Editing a minibinder against a bacterial monooxygenase

The target is a bacterial antibiotic biosynthesis monooxygenase: MKTILAAACLTLSCAVHAKDTAEQPEPQDMVVEIYRIAPGKHREFLEAIARFDEVNRLAGLPPRQLYVHQEGASWDFMLIQPARTPDDKRAALDAAWDKLKLPSGPDYFFSFRSMIAEHTDTFVGGPTSAAAYLARAKPKDPE

The starting minibinder is: MDRLPKLYVNEEKRSFVSYETLDDGSVRFNAWTPAGDWEKKTLSAEDFAAYFDEHFADAEEVSDGFPFR

A model of the two together, with the target as the first chain:
């Protein structure tokens, strides 16, 4: 049986047409966080998230999107947020954290982790649509 | 992507490092070392790799979602 190696090797990279780029922006890098909360810790966890969202607001950033489990797989909360902090917002986030007097030492770090029974992060691009995703995947002229 | 945020934790030593790679390839991090030093710095990728190997070689990558990213 022959190994087919060359078919994917030299995919021609194409320049993005300005029209295609303007119509179909790249999906934002996001993280989808799924939490199952330790018994008795659900309120405390949500109060912490609300304070972290206030940090974001003070820095001019959006709050986390929250989805609350209703039926299906065994989890409590799904949180969706940008996977990366904009470089020009880091000082504002640090200042907001300090203004709200939120702790940052190991005792707080490990206390917060103790609220969580299970947690997964999945890094995604979106939101987008099937049509938008397909439009971006079209071949482009090389430059 | 190498630029996505990472978190490593050593539960026994009560230490952690949260870091991400910036647009210019440098690494910004927030660390509480096993020796009890709190450091918030930006280093080159090479210097951060050495820092990580010195302080966090036995830490585990975790996905517990900590807000110090």
């Amino acid at each position: 049986m022959k190994t087919i190696l060359a078919a994917a090797c030299l995919t021609l990279s194409c320049a993005v047409h300005a029209k295609d780029t303007a119509e179909q922006p790249e999906p934002q890098d996001m993280v989808v966080e799924i939490y199952r909360i330790a018994p008795g810790k659900h309120r405390e966890f949500l109060e912490a998230i609300a304070r972290f969202d206030e940090v974001n607001r003070l820095a001019g950033l959006p709050p986390r999107q929250l989805y609350v489990h209703q039926e299906g797989a065994s989890w409590d909360f799904m949180l969706i947020q940008p996977a990366r902090t904009p470089d020009d917002k880091r000082a504002a986030l640090d200042a907001a954290w300090d203004k709200l007097k939120l702790p940052s030492g190991p005792d707080y770090f490990f206390s917060f982790r103790s609220m969580i029974a299970e947690h997964t992060d999945t890094f995604v691009g979106g939101p987008t649509s099937a049509a938008a995703y397909l439009a971006r995947a079209k071949p482009k002229d090389p430059e | 992507m190498d630029r996505l945020p990472k978190l490593y934790v050593n539960e026994e030593k009560r230490s952690f490092v949260s870091y991400e790679t910036l647009d210019d390839g440098s690494v910004r991090f927030n660390a509480w070392t096993p020796a009890g030093d709190w450091e918030k710095k930006t280093l080159s990728a090479e210097d951060f790799a050495a820092y990580f190997d010195e302080h966090f070689a036995d830490a585990e990558e975790v996905s517990d979602g900590f807000p110090f990213r």

All structures and outcomes here are computed rather than measured, so read every effect on binding as a prediction.

In the binder's second strand, F16 rests on target P106 and F109, and L22 on target R90, while terminal R69 has no steady partner. Are F16Y, L22N and R69L together favourable or unfavourable for binding?

Prediction: Neither; they look neutral, and the starting design stays. Y16 keeps target F109, N22 grazes R84, and L69 reaches F112. The pose shifts and binder D23 loses its salt bridge to target R84, so gains and losses may cancel.

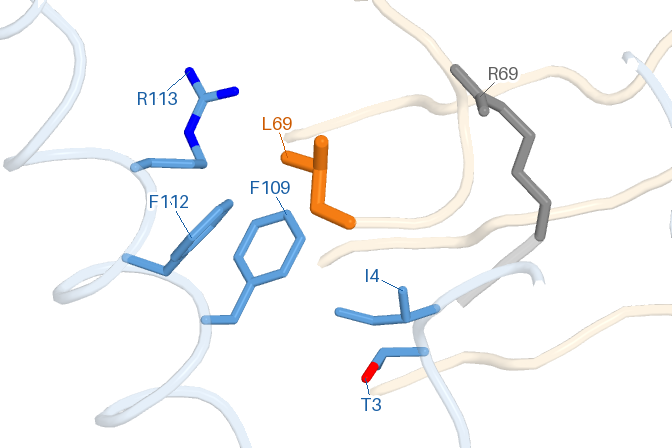
R69L near target F109, F112 and R113, with the old binder laid onto the new pose, the old side chain gray, the new one orange and target residues blue. Dashes in these pictures mark polar contacts in a single prediction; only those that persist from model to model count as bonds in the text.

Binder R14, in the second strand, forms a salt bridge with target D107 and leans on F110. Say we introduce R14I: gain, loss, or no real change in binding?

Prediction: Loss. The variant cannot be placed reliably on the target, so its contacts are unknown. Isoleucine has no charge to offer D107, a likely cause.

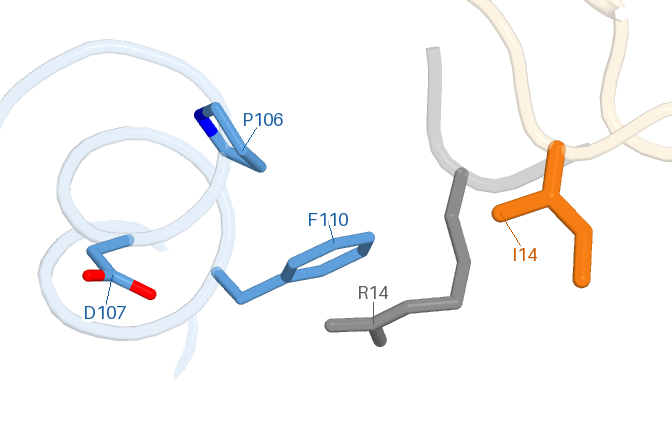
R14I beside target P106, D107 and F110.

Another variant combines R14V, at that same position, with the loop edits S63K and G65H. Binder S63 hydrogen-bonds with target H119, and G65 brushes Y35, H119 and D121. Should we expect this trio to boost binding?

Prediction: No, expect a decline. No trustworthy pose emerges. Losing the arginine could be enough, but the three effects cannot be separated.

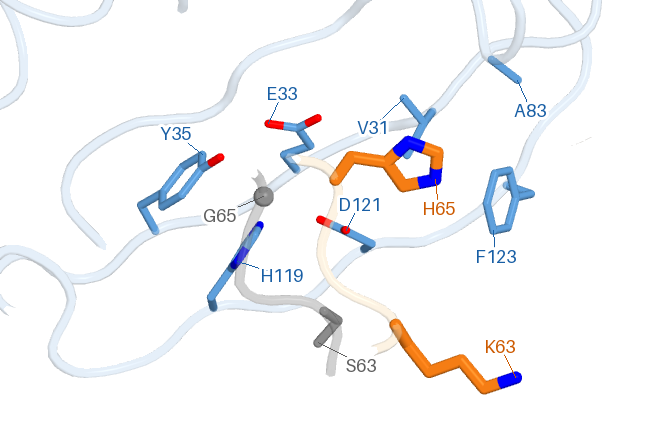
G65H and S63K near target Y35, H119, D121 and F123.

Binder E11 sits in a loop, touching target F110 and forming a salt bridge with R113. How does E11W compare with the best design so far?

Prediction: It probably underperforms by a wide margin. Its placement is uncertain, but tryptophan gives up the charge that suits R113, and its bulk may be hard to accommodate.

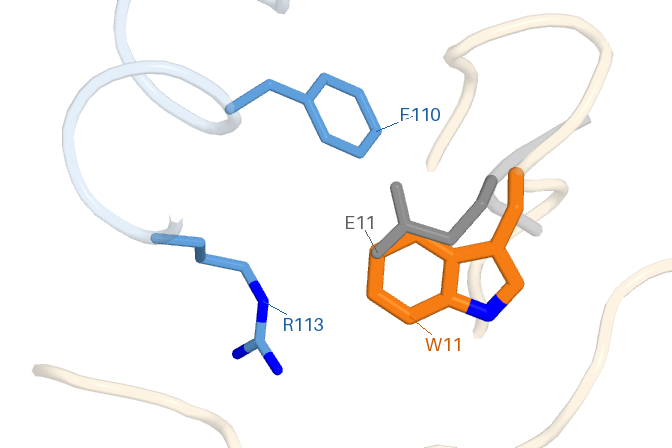
E11W beside target F110 and R113.

N10, in the binder's first strand, only skims target F110. Is complex formation favoured or disfavoured by N10P?

Prediction: Strongly disfavoured, with no dependable pose. Proline restricts the backbone and lacks an amide hydrogen, so it may distort the strand that presents binder L7 and V9 to the target.

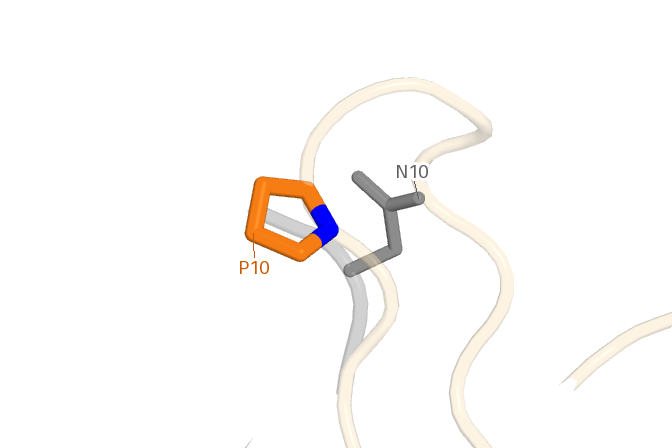
N10P, with the variant laid onto the earlier design's pose and no target residue close enough to draw.

Binder L4, in the opening loop, touches target F123. Binder F16 lies against target P106 and F109, and D37, in the fourth strand, has no lasting contact. Are L4F, F16Y and D37E together favourable or unfavourable for binding?

Prediction: Favourable, and all three carry forward. F4 spans target D29, A83 and F123, Y16 keeps the old partners, and E37 still has none. The larger ring at position 4 may cover more surface, offsetting salt bridges lost to target R84 and D94, but no edit can take the credit alone.

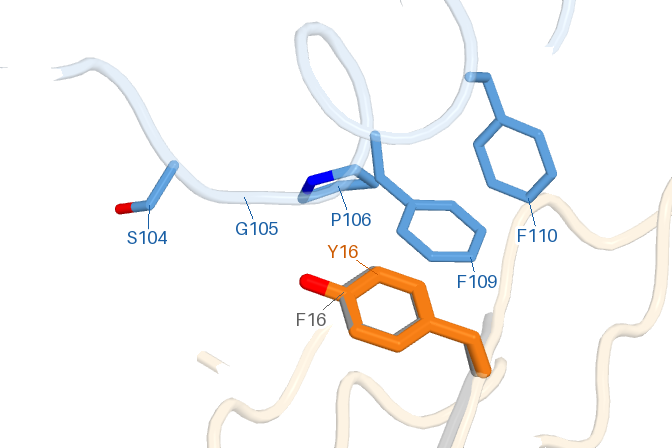
F16Y near target P106, F109 and F110.

In the binder's tail, V62 grazes target R113, D64 forms a salt bridge with R113 and touches H119, and P67 now has no steady partner. Say we make V62A, D64E and P67M: gain, loss, or no real change in binding?

Prediction: No real change, so these edits are dropped. A62 and E64 reproduce the old contacts, as conservative swaps often do. M67 reaches target F109 without an evident net benefit.

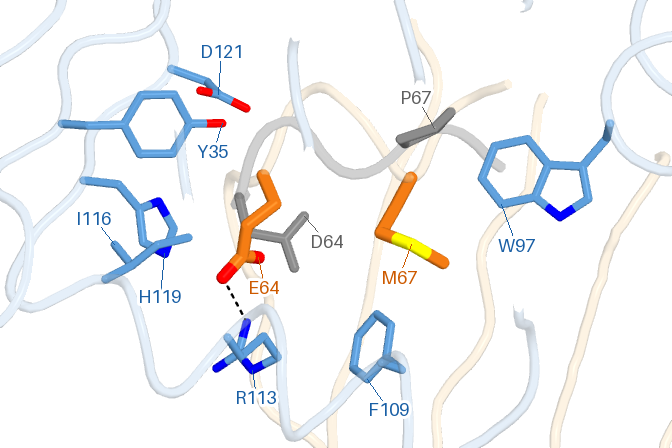
D64E and P67M near target F109, R113 and H119.

D64G removes the binder side chain that pairs with target R113 and rests against H119. Should we expect it to boost binding?

Prediction: Yes, a boost is likely, and D64G joins the best design so far. The G64 backbone hydrogen-bonds to target H119 and D121, and binder S63 regains a hydrogen bond to the H119 backbone, though binder Y16 slips off target P106. Glycine's flexibility plausibly lets the tail settle in a way that outweighs the lost salt bridge.

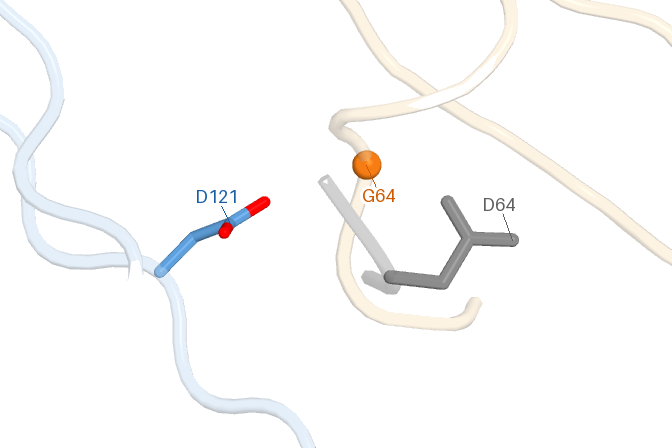
D64G beside target D121, with the old binder laid onto the new pose.

Binder R14 still pairs with target D107 and touches F110. How does trimming it with R14A compare with the best design so far?

Prediction: It probably underperforms. A14 keeps contact with F110, but the salt bridge goes, and binder V9 and E11 both lose F110. New contacts with target R84 and D87 apparently cannot compensate. The arginine may help align this whole patch.

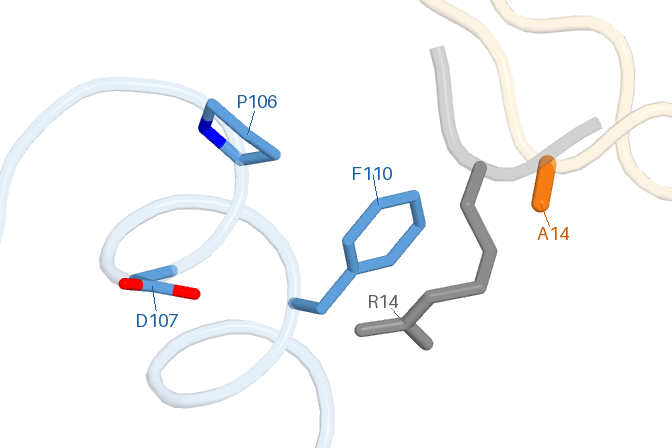
R14A beside target P106, D107 and F110.

P67, in the binder's tail, makes no consistent contact with the target. Is complex formation favoured or disfavoured by P67L?

Prediction: Neither; formation looks unaffected, and proline stays. L67 meets target F112 and binder R28 regains a salt bridge to target D94, but binder V9 loses target R113 and binder D23 nears the like-charged target D87. These changes may balance out.

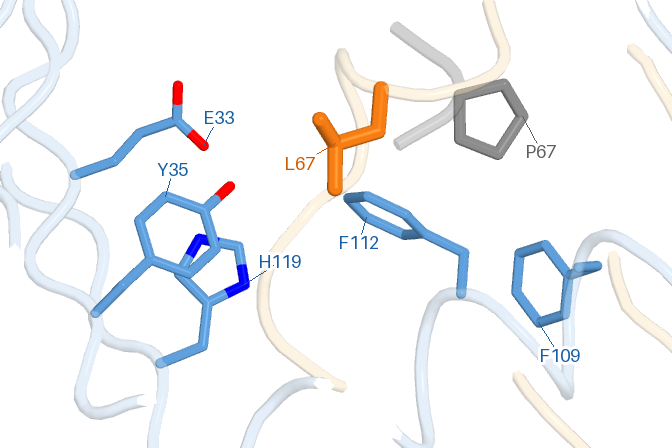
P67L near target F109, F112 and H119.

E11L puts a hydrophobic side chain where the binder's loop glutamate meets target F110 and R113. Is it favourable or unfavourable for binding?

Prediction: Unfavourable. L11 still touches F110 but cannot form the salt bridge, and binder V9 also loses R113. Together with E11W, this suggests that hydrophobic contact is no substitute for the negative charge here.

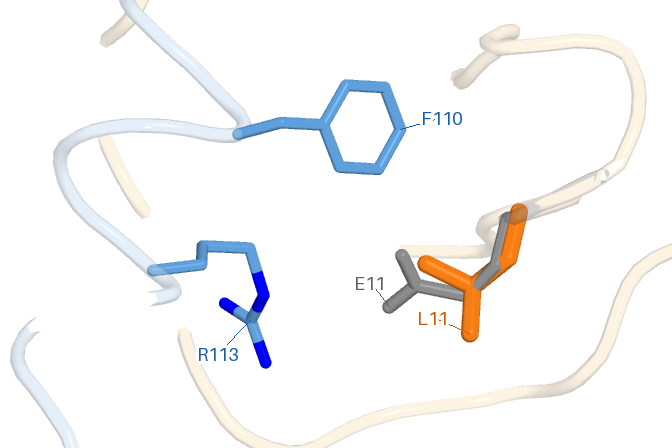
E11L beside target F110 and R113.

Binder Y16, in the second strand, currently lies against target F109. Say we enlarge its ring with Y16W: gain, loss, or no real change in binding?

Prediction: A large loss. W16 still touches F109, binder W38 gains target S104, and binder V9 loses target R113. These modest changes do not explain the size of the drop, though tryptophan may be too bulky for a site that accepts phenylalanine and tyrosine.

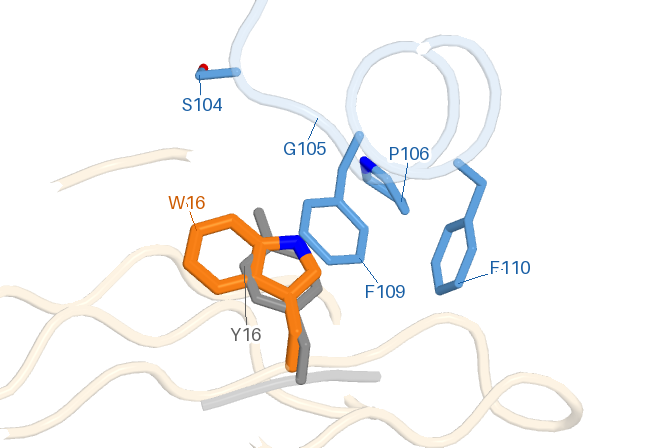
Y16W near target S104, P106, F109 and F110.

In the binder's opening loop, R3 forms a salt bridge with target D29 and a backbone hydrogen bond to R84, whose positive charge lies close to its own. Should we expect R3K to boost binding?

Prediction: No, expect little change, so arginine stays. K3 keeps both bonds and avoids the close approach of like charges. Either positive side chain seems to serve.

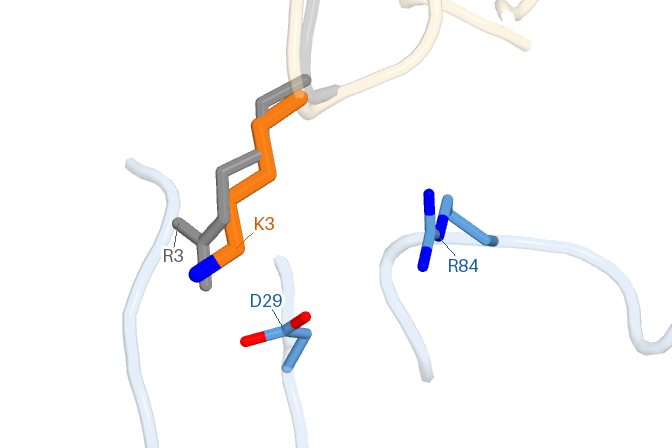
R3K beside target D29 and R84.

Binder F4 covers target D29, A83 and F123, third-strand W32 lies over target G105 and P106, and G64 hydrogen-bonds to target H119 and D121. How does a variant with F4R, W32I and G64K compare with the best design so far?

Prediction: It probably falls far short. Of those target partners, R4 keeps only F123, I32 only P106, and K64 only D121. Lost aromatic surface and a less flexible tail could both contribute, but the blame cannot be divided.

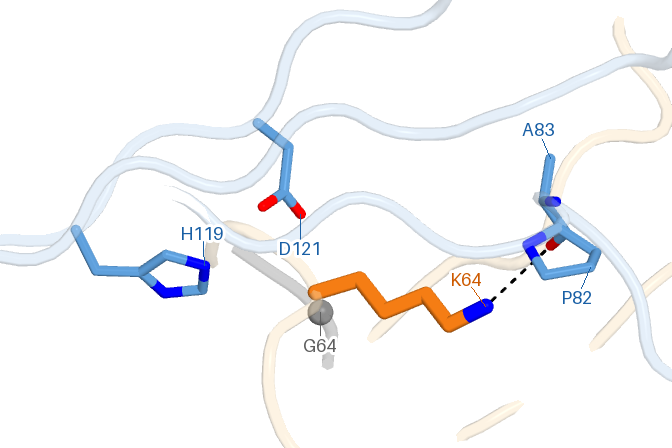
G64K near target P82, A83, H119 and D121.

E39, in the binder's fourth strand, has no steady contact with the target. Is complex formation favoured or disfavoured by E39V?

Prediction: Favoured, and the edit is kept. V39 has no steady contact either, but binder W32 and W38 now reach target S104, and binder Y16 recovers target P106. Valine suits beta strands, so it may help indirectly by steadying the sheet that carries these rings.

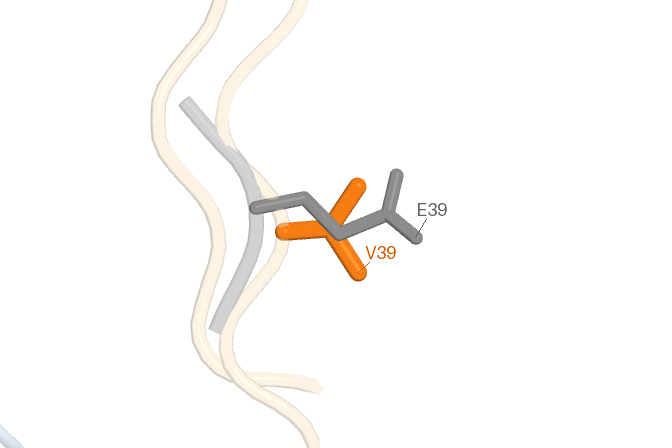
E39V, with no target residue close enough to draw.

R14H puts histidine in place of the binder arginine that pairs with target D107 and leans on F110. Is it favourable or unfavourable for binding?

Prediction: Strongly unfavourable. H14 touches F110, but the salt bridge disappears and binder V9 and E11 lose F110, as with alanine. Histidine is shorter and mostly uncharged at neutral pH, probably making it a poor partner for D107.

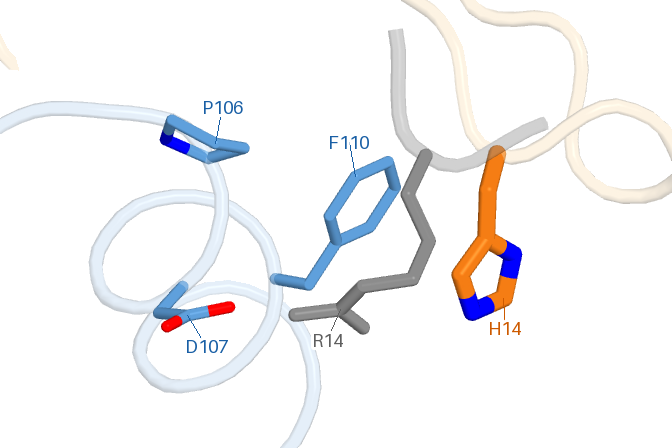
R14H beside target P106, D107 and F110.

The best design overall carries L4F, F16Y, D37E, E39V and D64G. It is predicted to bind far better than the start, with a confidently modelled interface.

Its sequence is: MDRFPKLYVNEEKRSYVSYETLDDGSVRFNAWTPAGEWVKKTLSAEDFAAYFDEHFADAEEVSGGFPFR

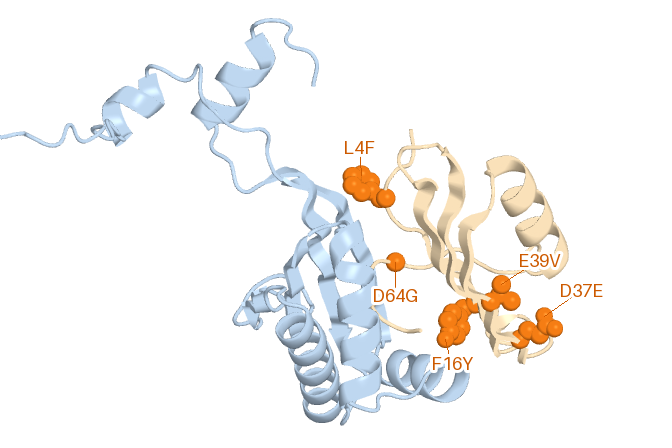
The whole final complex, with the target pale blue, the binder pale orange and side chains that differ from the start as orange spheres.

The predictions favour a binder that covers target F109 and F110 with hydrophobic side chains and matches the charges beside them. Binder L7, V9 and Y16 supply the cover, while R14 pairs with target D107 and E11 with target R113. Aromatic rings extend the modelled interface: binder F4 on target F123, W32 and W38 around target S104, F66 on target F109, and F68 among target F52, W97, Y108, F109 and F112.

The predictions also favour glycine at binder position 64, where the backbone meets target D121, and valine at 39, away from the interface. Position 3 accepts arginine or lysine, and a larger hydrophobic residue at 67 brings no clear gain. The edits to avoid are those that remove the charge at 11 or 14, put proline into the strand at 10, or enlarge the ring at 16 to tryptophan.